User: What surface of the target does this binder cover?

Model: The target is the flagellar protein FliJ from Desulfurivibrio. The binder, a nanobody, starts out covering an acidic and partly hydrophobic helical face, along with the target's N-terminal stretch. All structures and binding outcomes here come from prediction rather than measurement.

User: Here are the sequences, numbered sequentially rather than by an antibody scheme.

Target: MKPLTGQAHNQAMDPWMALEQYTAMQEEHLEALRRGNLREMSRWQAERERAFTILQRALDGLGDLRLLKDQGLVQHLRERIGALLARENLLRKQVRDHRQRTREQLASLRKGRQAVRRLGTQPEATPRPRFISNLA

Starting binder: QVKLQQSGGGLVQPGGSLRLSCAASESISGSHLVGWYRQAPGNQRELVATISSSGRTRYADSVKGRFTISRDNAKNTVYLQMNNLEPGDTAVYYCNLLIIESRGGYAQYWGQGTQVTVSS

How do S102D and G104S affect binding?

Model: Neutral, as predicted. These CDR3 positions go from grazing the target to making backbone hydrogen bonds, Asp102 with the target's Arg50 and Ser104 with its Arg57. The bonds bring no evident gain, so the baseline, the best design so far, stays.

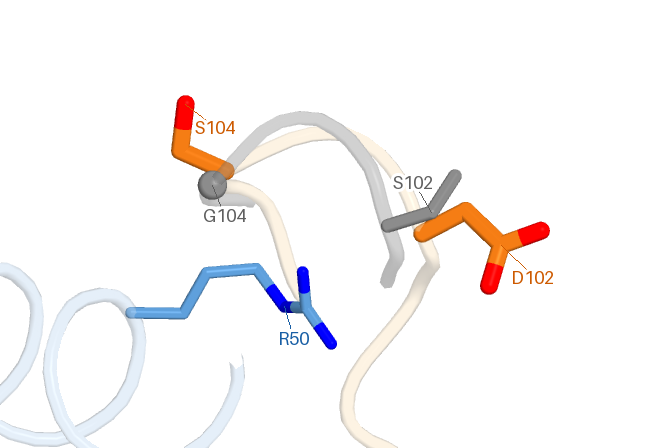
G104S and S102D near target Arg50, with old side chains gray, new ones orange and target residues blue. Each close-up shows one of several predicted models, with close polar atoms joined by dashes; a bond that most other predictions lack is treated as absent in the text.

User: Is the G35L, S53H and Y109K variant worth pursuing?

Model: No, it is predicted to bind worse. The original residues lie against the target's Met17, Glu28 and Gly6 respectively, the first two only lightly. The variant has no reliable placement, and no single substitution can be blamed.

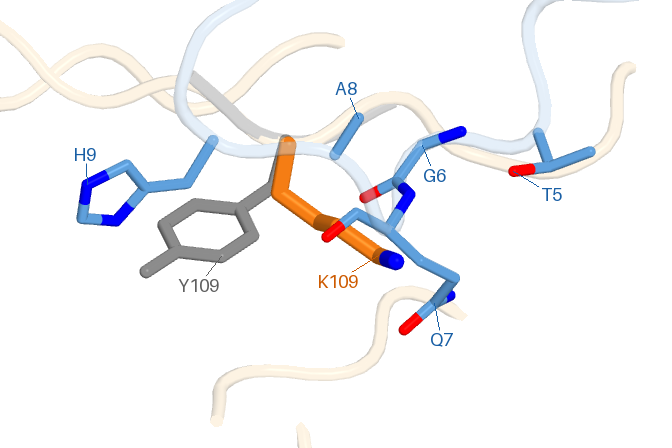
Y109K overlaid on the earlier pose, beside target Thr5 through His9.

User: Does H32Y loosen the binder's hold?

Model: No, the predicted hold is about the same. In CDR1, His32 has no stable contact, and tyrosine only brushes the target's Glu28. The binder shifts, gaining a hydrogen bond to Glu28 but losing a salt bridge to the target's Glu27, among other exchanges. The baseline stays.

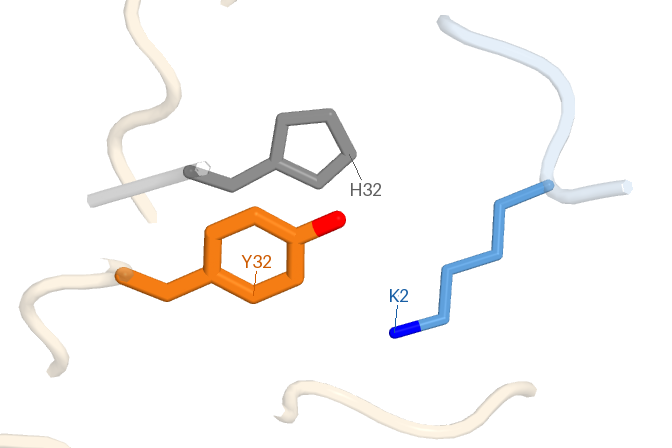
H32Y with target Lys2.

User: State how S102D alone alters the interaction.

Model: It leaves the modelled interaction essentially unaltered. Aspartate might be expected to pair with the target's Arg50, but it only skims it, as serine does. It is not kept.

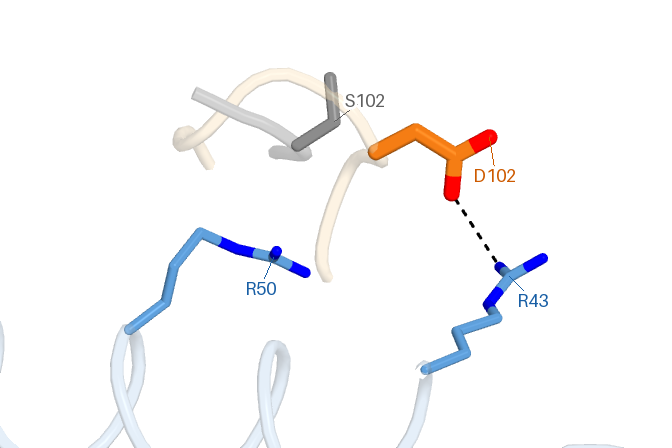
S102D with target Arg43 and Arg50.

User: What is the effect of R58P?

Model: Neutral, by prediction. Proline keeps this CDR2 position against the target's Glu20 but gives up both the salt bridge to Glu27 and an unfavorable closeness to the target's Arg87. The binder's Arg56 now pairs with Glu20, which may compensate. Arg58 stays.

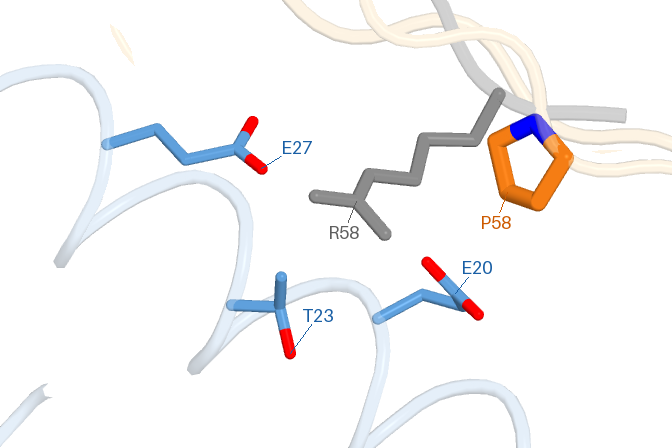
R58P with target Glu20, Thr23 and Glu27.

User: Is L33S worth pursuing?

Model: No, predicted binding is worse. Leu33 in CDR1 nestles against the target's Met17, Glu20 and Gln21, and with serine the binder finds no dependable pose. A small polar side chain probably cannot fill that space.

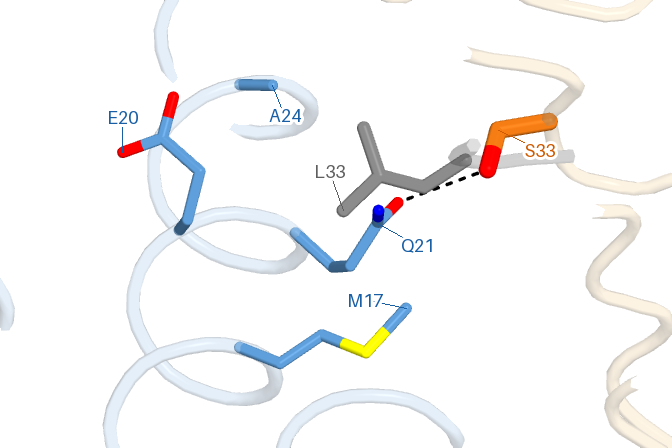
L33S with target Met17, Glu20, Gln21 and Ala24.

User: Do L33E, S54N and A107F together reduce the hold?

Model: Yes, the predicted hold is greatly reduced, with no trustworthy pose. Besides Leu33, the binder loses Ser54, which hydrogen-bonds to the target's Glu28, and Ala107, which grazes its His9. A negative charge beside the target's Glu20 is a plausible culprit, though this round cannot isolate it.

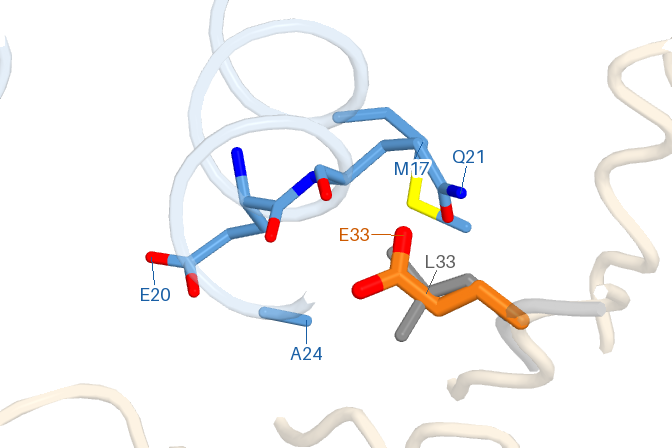
L33E overlaid on the earlier pose, with target Met17, Glu20, Gln21 and Ala24.

User: How does Y106W alter the interaction?

Model: The computed interaction is about unaltered. Tyr106 in CDR3 rests on the target's Met13 and Ile54 and hydrogen-bonds to the backbone of Gln11 and Met13. Tryptophan keeps only the Met13 packing, and the pose shifts. The contacts don't explain why this costs so little. Tyrosine stays.

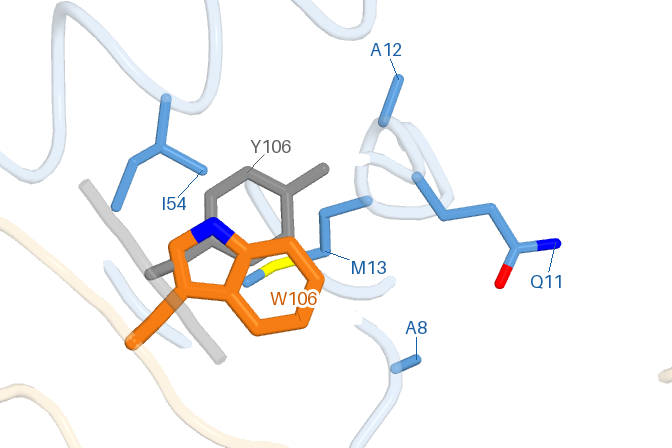
Y106W with target Ala8, Gln11, Ala12, Met13 and Ile54.

User: What is the effect of E101M?

Model: Positive, in the prediction. Glu101 in CDR3 makes only glancing contact with the target's His9 and Arg50. Met101 hydrogen-bonds to Arg50 through its backbone, and the binder's Ser31 gains a bond to the target's Gln21. Since its side chain does not make that bond, methionine may help by letting the loop settle differently. This becomes the baseline.

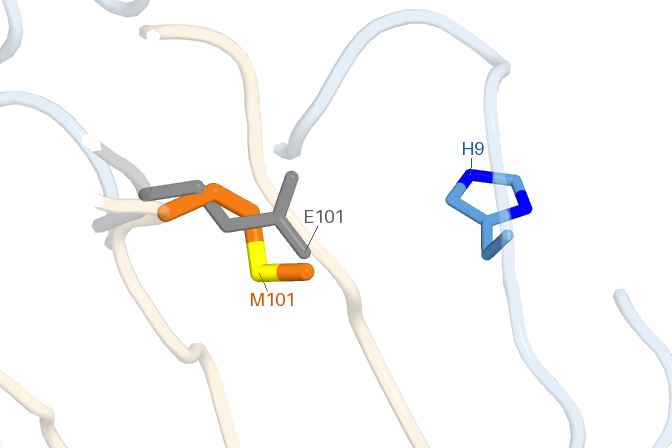
E101M with target His9.

User: Is the R56I and Q108S variant worth pursuing?

Model: Yes, it is predicted to bind better, and both are carried forward. In CDR2, Arg56 touches the target's Glu27 and bonds to its backbone, whereas isoleucine lies across Glu27, Glu28 and Glu31, whose side chains offer nonpolar carbon as well as charge. In CDR3, position 108 trades packing against the target's His9 for a backbone hydrogen bond to it. Elsewhere, the binder's Thr50 gains a bond to the target's Glu20, while Ser31 and Tyr37 lose theirs. The credit cannot be divided.

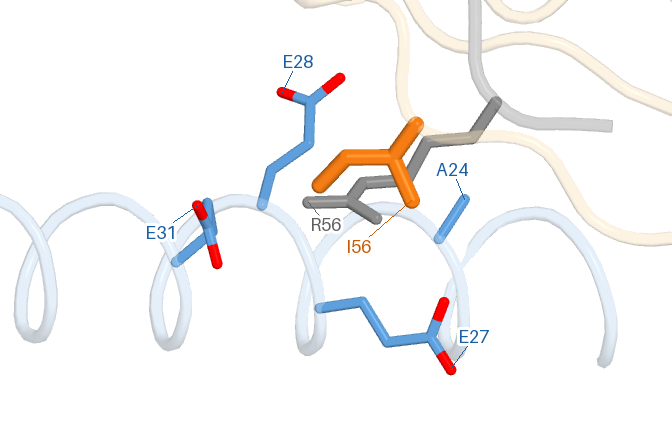
R56I with target Ala24, Glu27, Glu28 and Glu31.

User: Do T50S and R58S weaken the hold?

Model: Yes, the predicted hold is far weaker, and the pose is uncertain. The binder's Thr50 presses against and bonds to the target's Glu20, while Arg58 forms salt bridges with Glu20 and Glu27. Serines lack their reach, bulk or charge. Proline is tolerated at 58 in an earlier round, but there Arg56 is available to compensate, which may explain the difference; so might the change at 50.

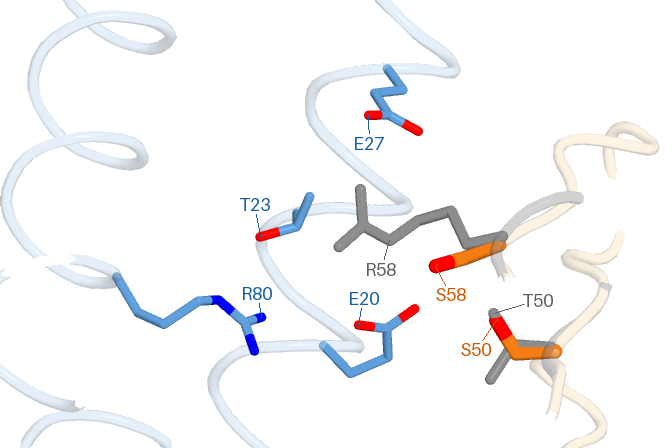
R58S and T50S overlaid on the earlier pose, with target Glu20, Thr23, Glu27 and Arg80.

User: State how G105S, Y106F and S108I alter the interaction.

Model: The predicted interaction is sharply diminished, leaving no credible placement. In the baseline, Gly105 skims the target's Ile54, Ser108 bonds to its His9, and Tyr106 bonds to the backbone of His9, Gln11 and Met13. Phenylalanine lacks tyrosine's hydroxyl, but so does the tryptophan tolerated earlier, so that alone is an uncertain explanation.

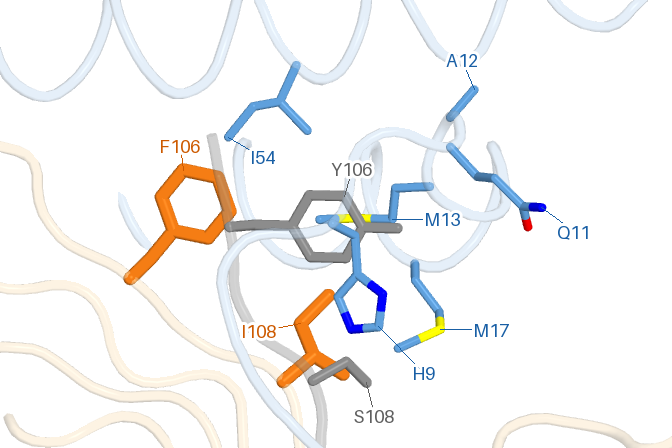
Y106F and S108I overlaid on the earlier pose, with target His9, Gln11, Ala12, Met13, Met17 and Ile54.

User: What is the effect of L33Y with S52Y?

Model: Strongly negative, as computed. The binder's Leu33 fits against the target's Glu20, Gln21 and Ala24, and Ser52 bonds to its Glu28. No convincing pose emerges with the tyrosines, perhaps because one or both rings crowd the helix.

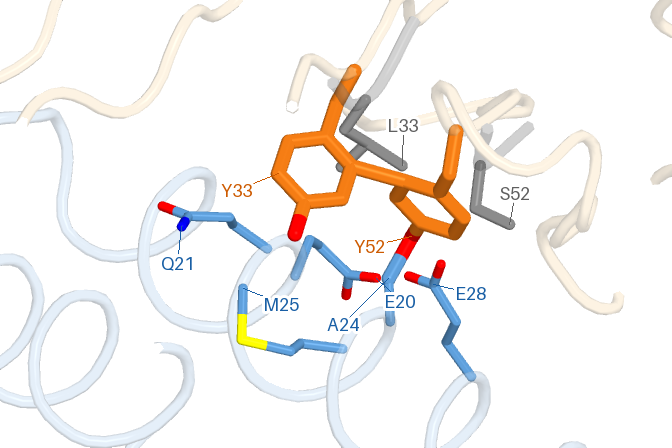
L33Y and S52Y with target Glu20, Gln21, Ala24, Met25 and Glu28.

User: Is L33I worth pursuing?

Model: No, it is predicted to bind far worse, with no settled pose. Isoleucine matches leucine in size and hydrophobicity but branches closer to the backbone. That suggests the fit against the target's Glu20, Gln21 and Ala24 depends on leucine's particular shape.

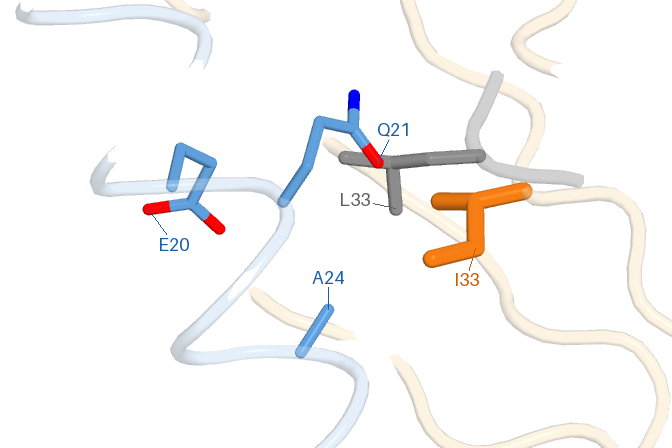
L33I with target Glu20, Gln21 and Ala24.

User: Do S53R and S108R reduce the hold?

Model: Yes, the modelled hold is reduced. Position 53 in CDR2 keeps its backbone bond to the target's Glu28 and adds a salt bridge to Glu47. Arg108, however, gives up the bond to the target's His9 and leans on Met17, and the binder's Ser102 loses a backbone bond to the target's Arg50. Those losses may outweigh the new bridge. The baseline stays.

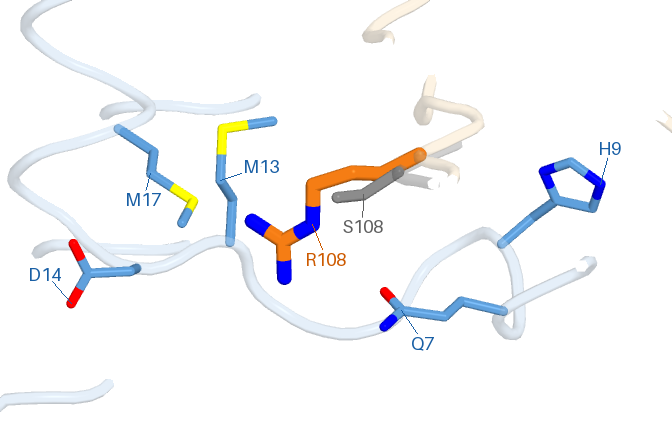
S108R with target Gln7, His9, Met13, Asp14 and Met17.

User: How does I28V alter the interaction?

Model: The predicted interaction is enhanced, and this becomes the baseline. Neither side chain at this CDR1 position has a lasting target contact. The binder's Ile100 gains packing against the target's Arg50 while Ser102 loses its bond there, so the contacts give no clear reason.

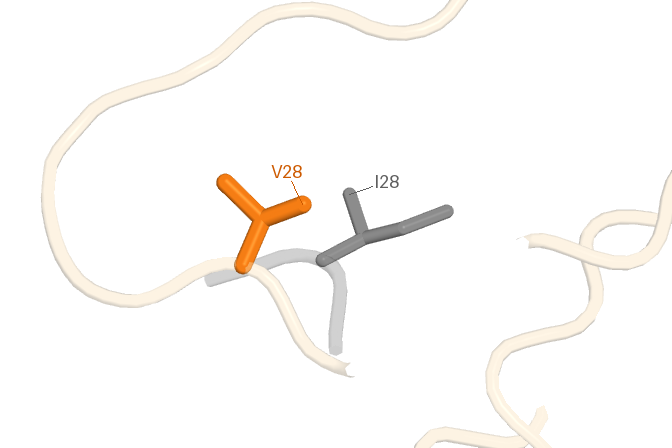
I28V, with no target residue close enough to draw.

User: What do S54G, I56H and G105D do?

Model: Positive, by prediction, and all are kept. His56 lies against the target's Ala24, Glu27 and Glu28 and hydrogen-bonds to Glu27 and Glu31, adding polar contacts that isoleucine's side chain cannot make. Asp105 bonds to and rests against the target's His9, where glycine only grazes Ile54. Gly54 gives up serine's bonds to Glu28, and the binder's Leu33 loses some packing. Only the combination can be credited.

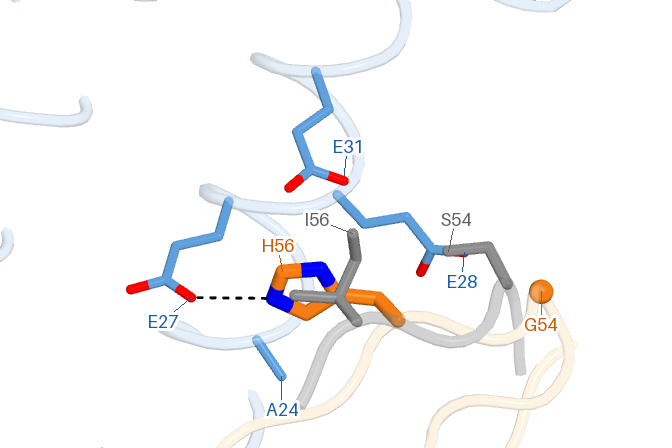
I56H and S54G with target Ala24, Glu27, Glu28 and Glu31.

User: Which design is best overall?

Model: This latest baseline, carrying I28V, S54G, R56H, E101M, G105D and Q108S. It is predicted to bind far better than the start, with a confidently modelled interface.

Final binder: QVKLQQSGGGLVQPGGSLRLSCAASESVSGSHLVGWYRQAPGNQRELVATISSGGHTRYADSVKGRFTISRDNAKNTVYLQMNNLEPGDTAVYYCNLLIIMSRGDYASYWGQGTQVTVSS

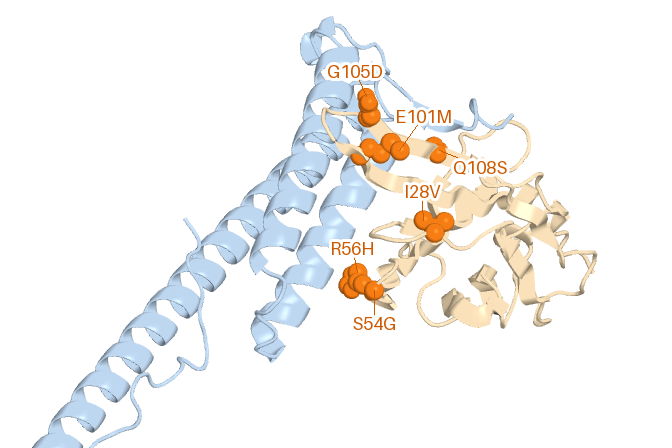
The final complex, with the target pale blue, the binder pale orange and side chains that differ from the start as orange spheres.

User: What does this target want from a binder?

Model: The predictions favor leucine at binder position 33, against the target's Gln21; every variant replacing it fares worse. Along the target's Glu20, Glu27, Glu28 and Glu31, they favor side chains that combine close fit with hydrogen bonds or salt bridges: the binder's Thr50, Ser52, His56 and Arg58.

The target's Met13, Met17 and Ile54 take hydrophobic and aromatic cover from the binder's Tyr37, Leu98, Ile100, Tyr106 and Trp110, though of these only Tyr106 is varied. The target's N-terminal stretch pairs with the CDR3 backbone at Tyr106 and Ser108, with Asp105 engaging the target's His9. Binder Met101 and Val28 are also favored, probably indirectly.

The predictions argue against shrinking 50 and 58 together and, less certainly since other substitutions accompany them, against bulky residues at 52 or 108. An added hydrogen bond or salt bridge alone does not assure better predicted binding.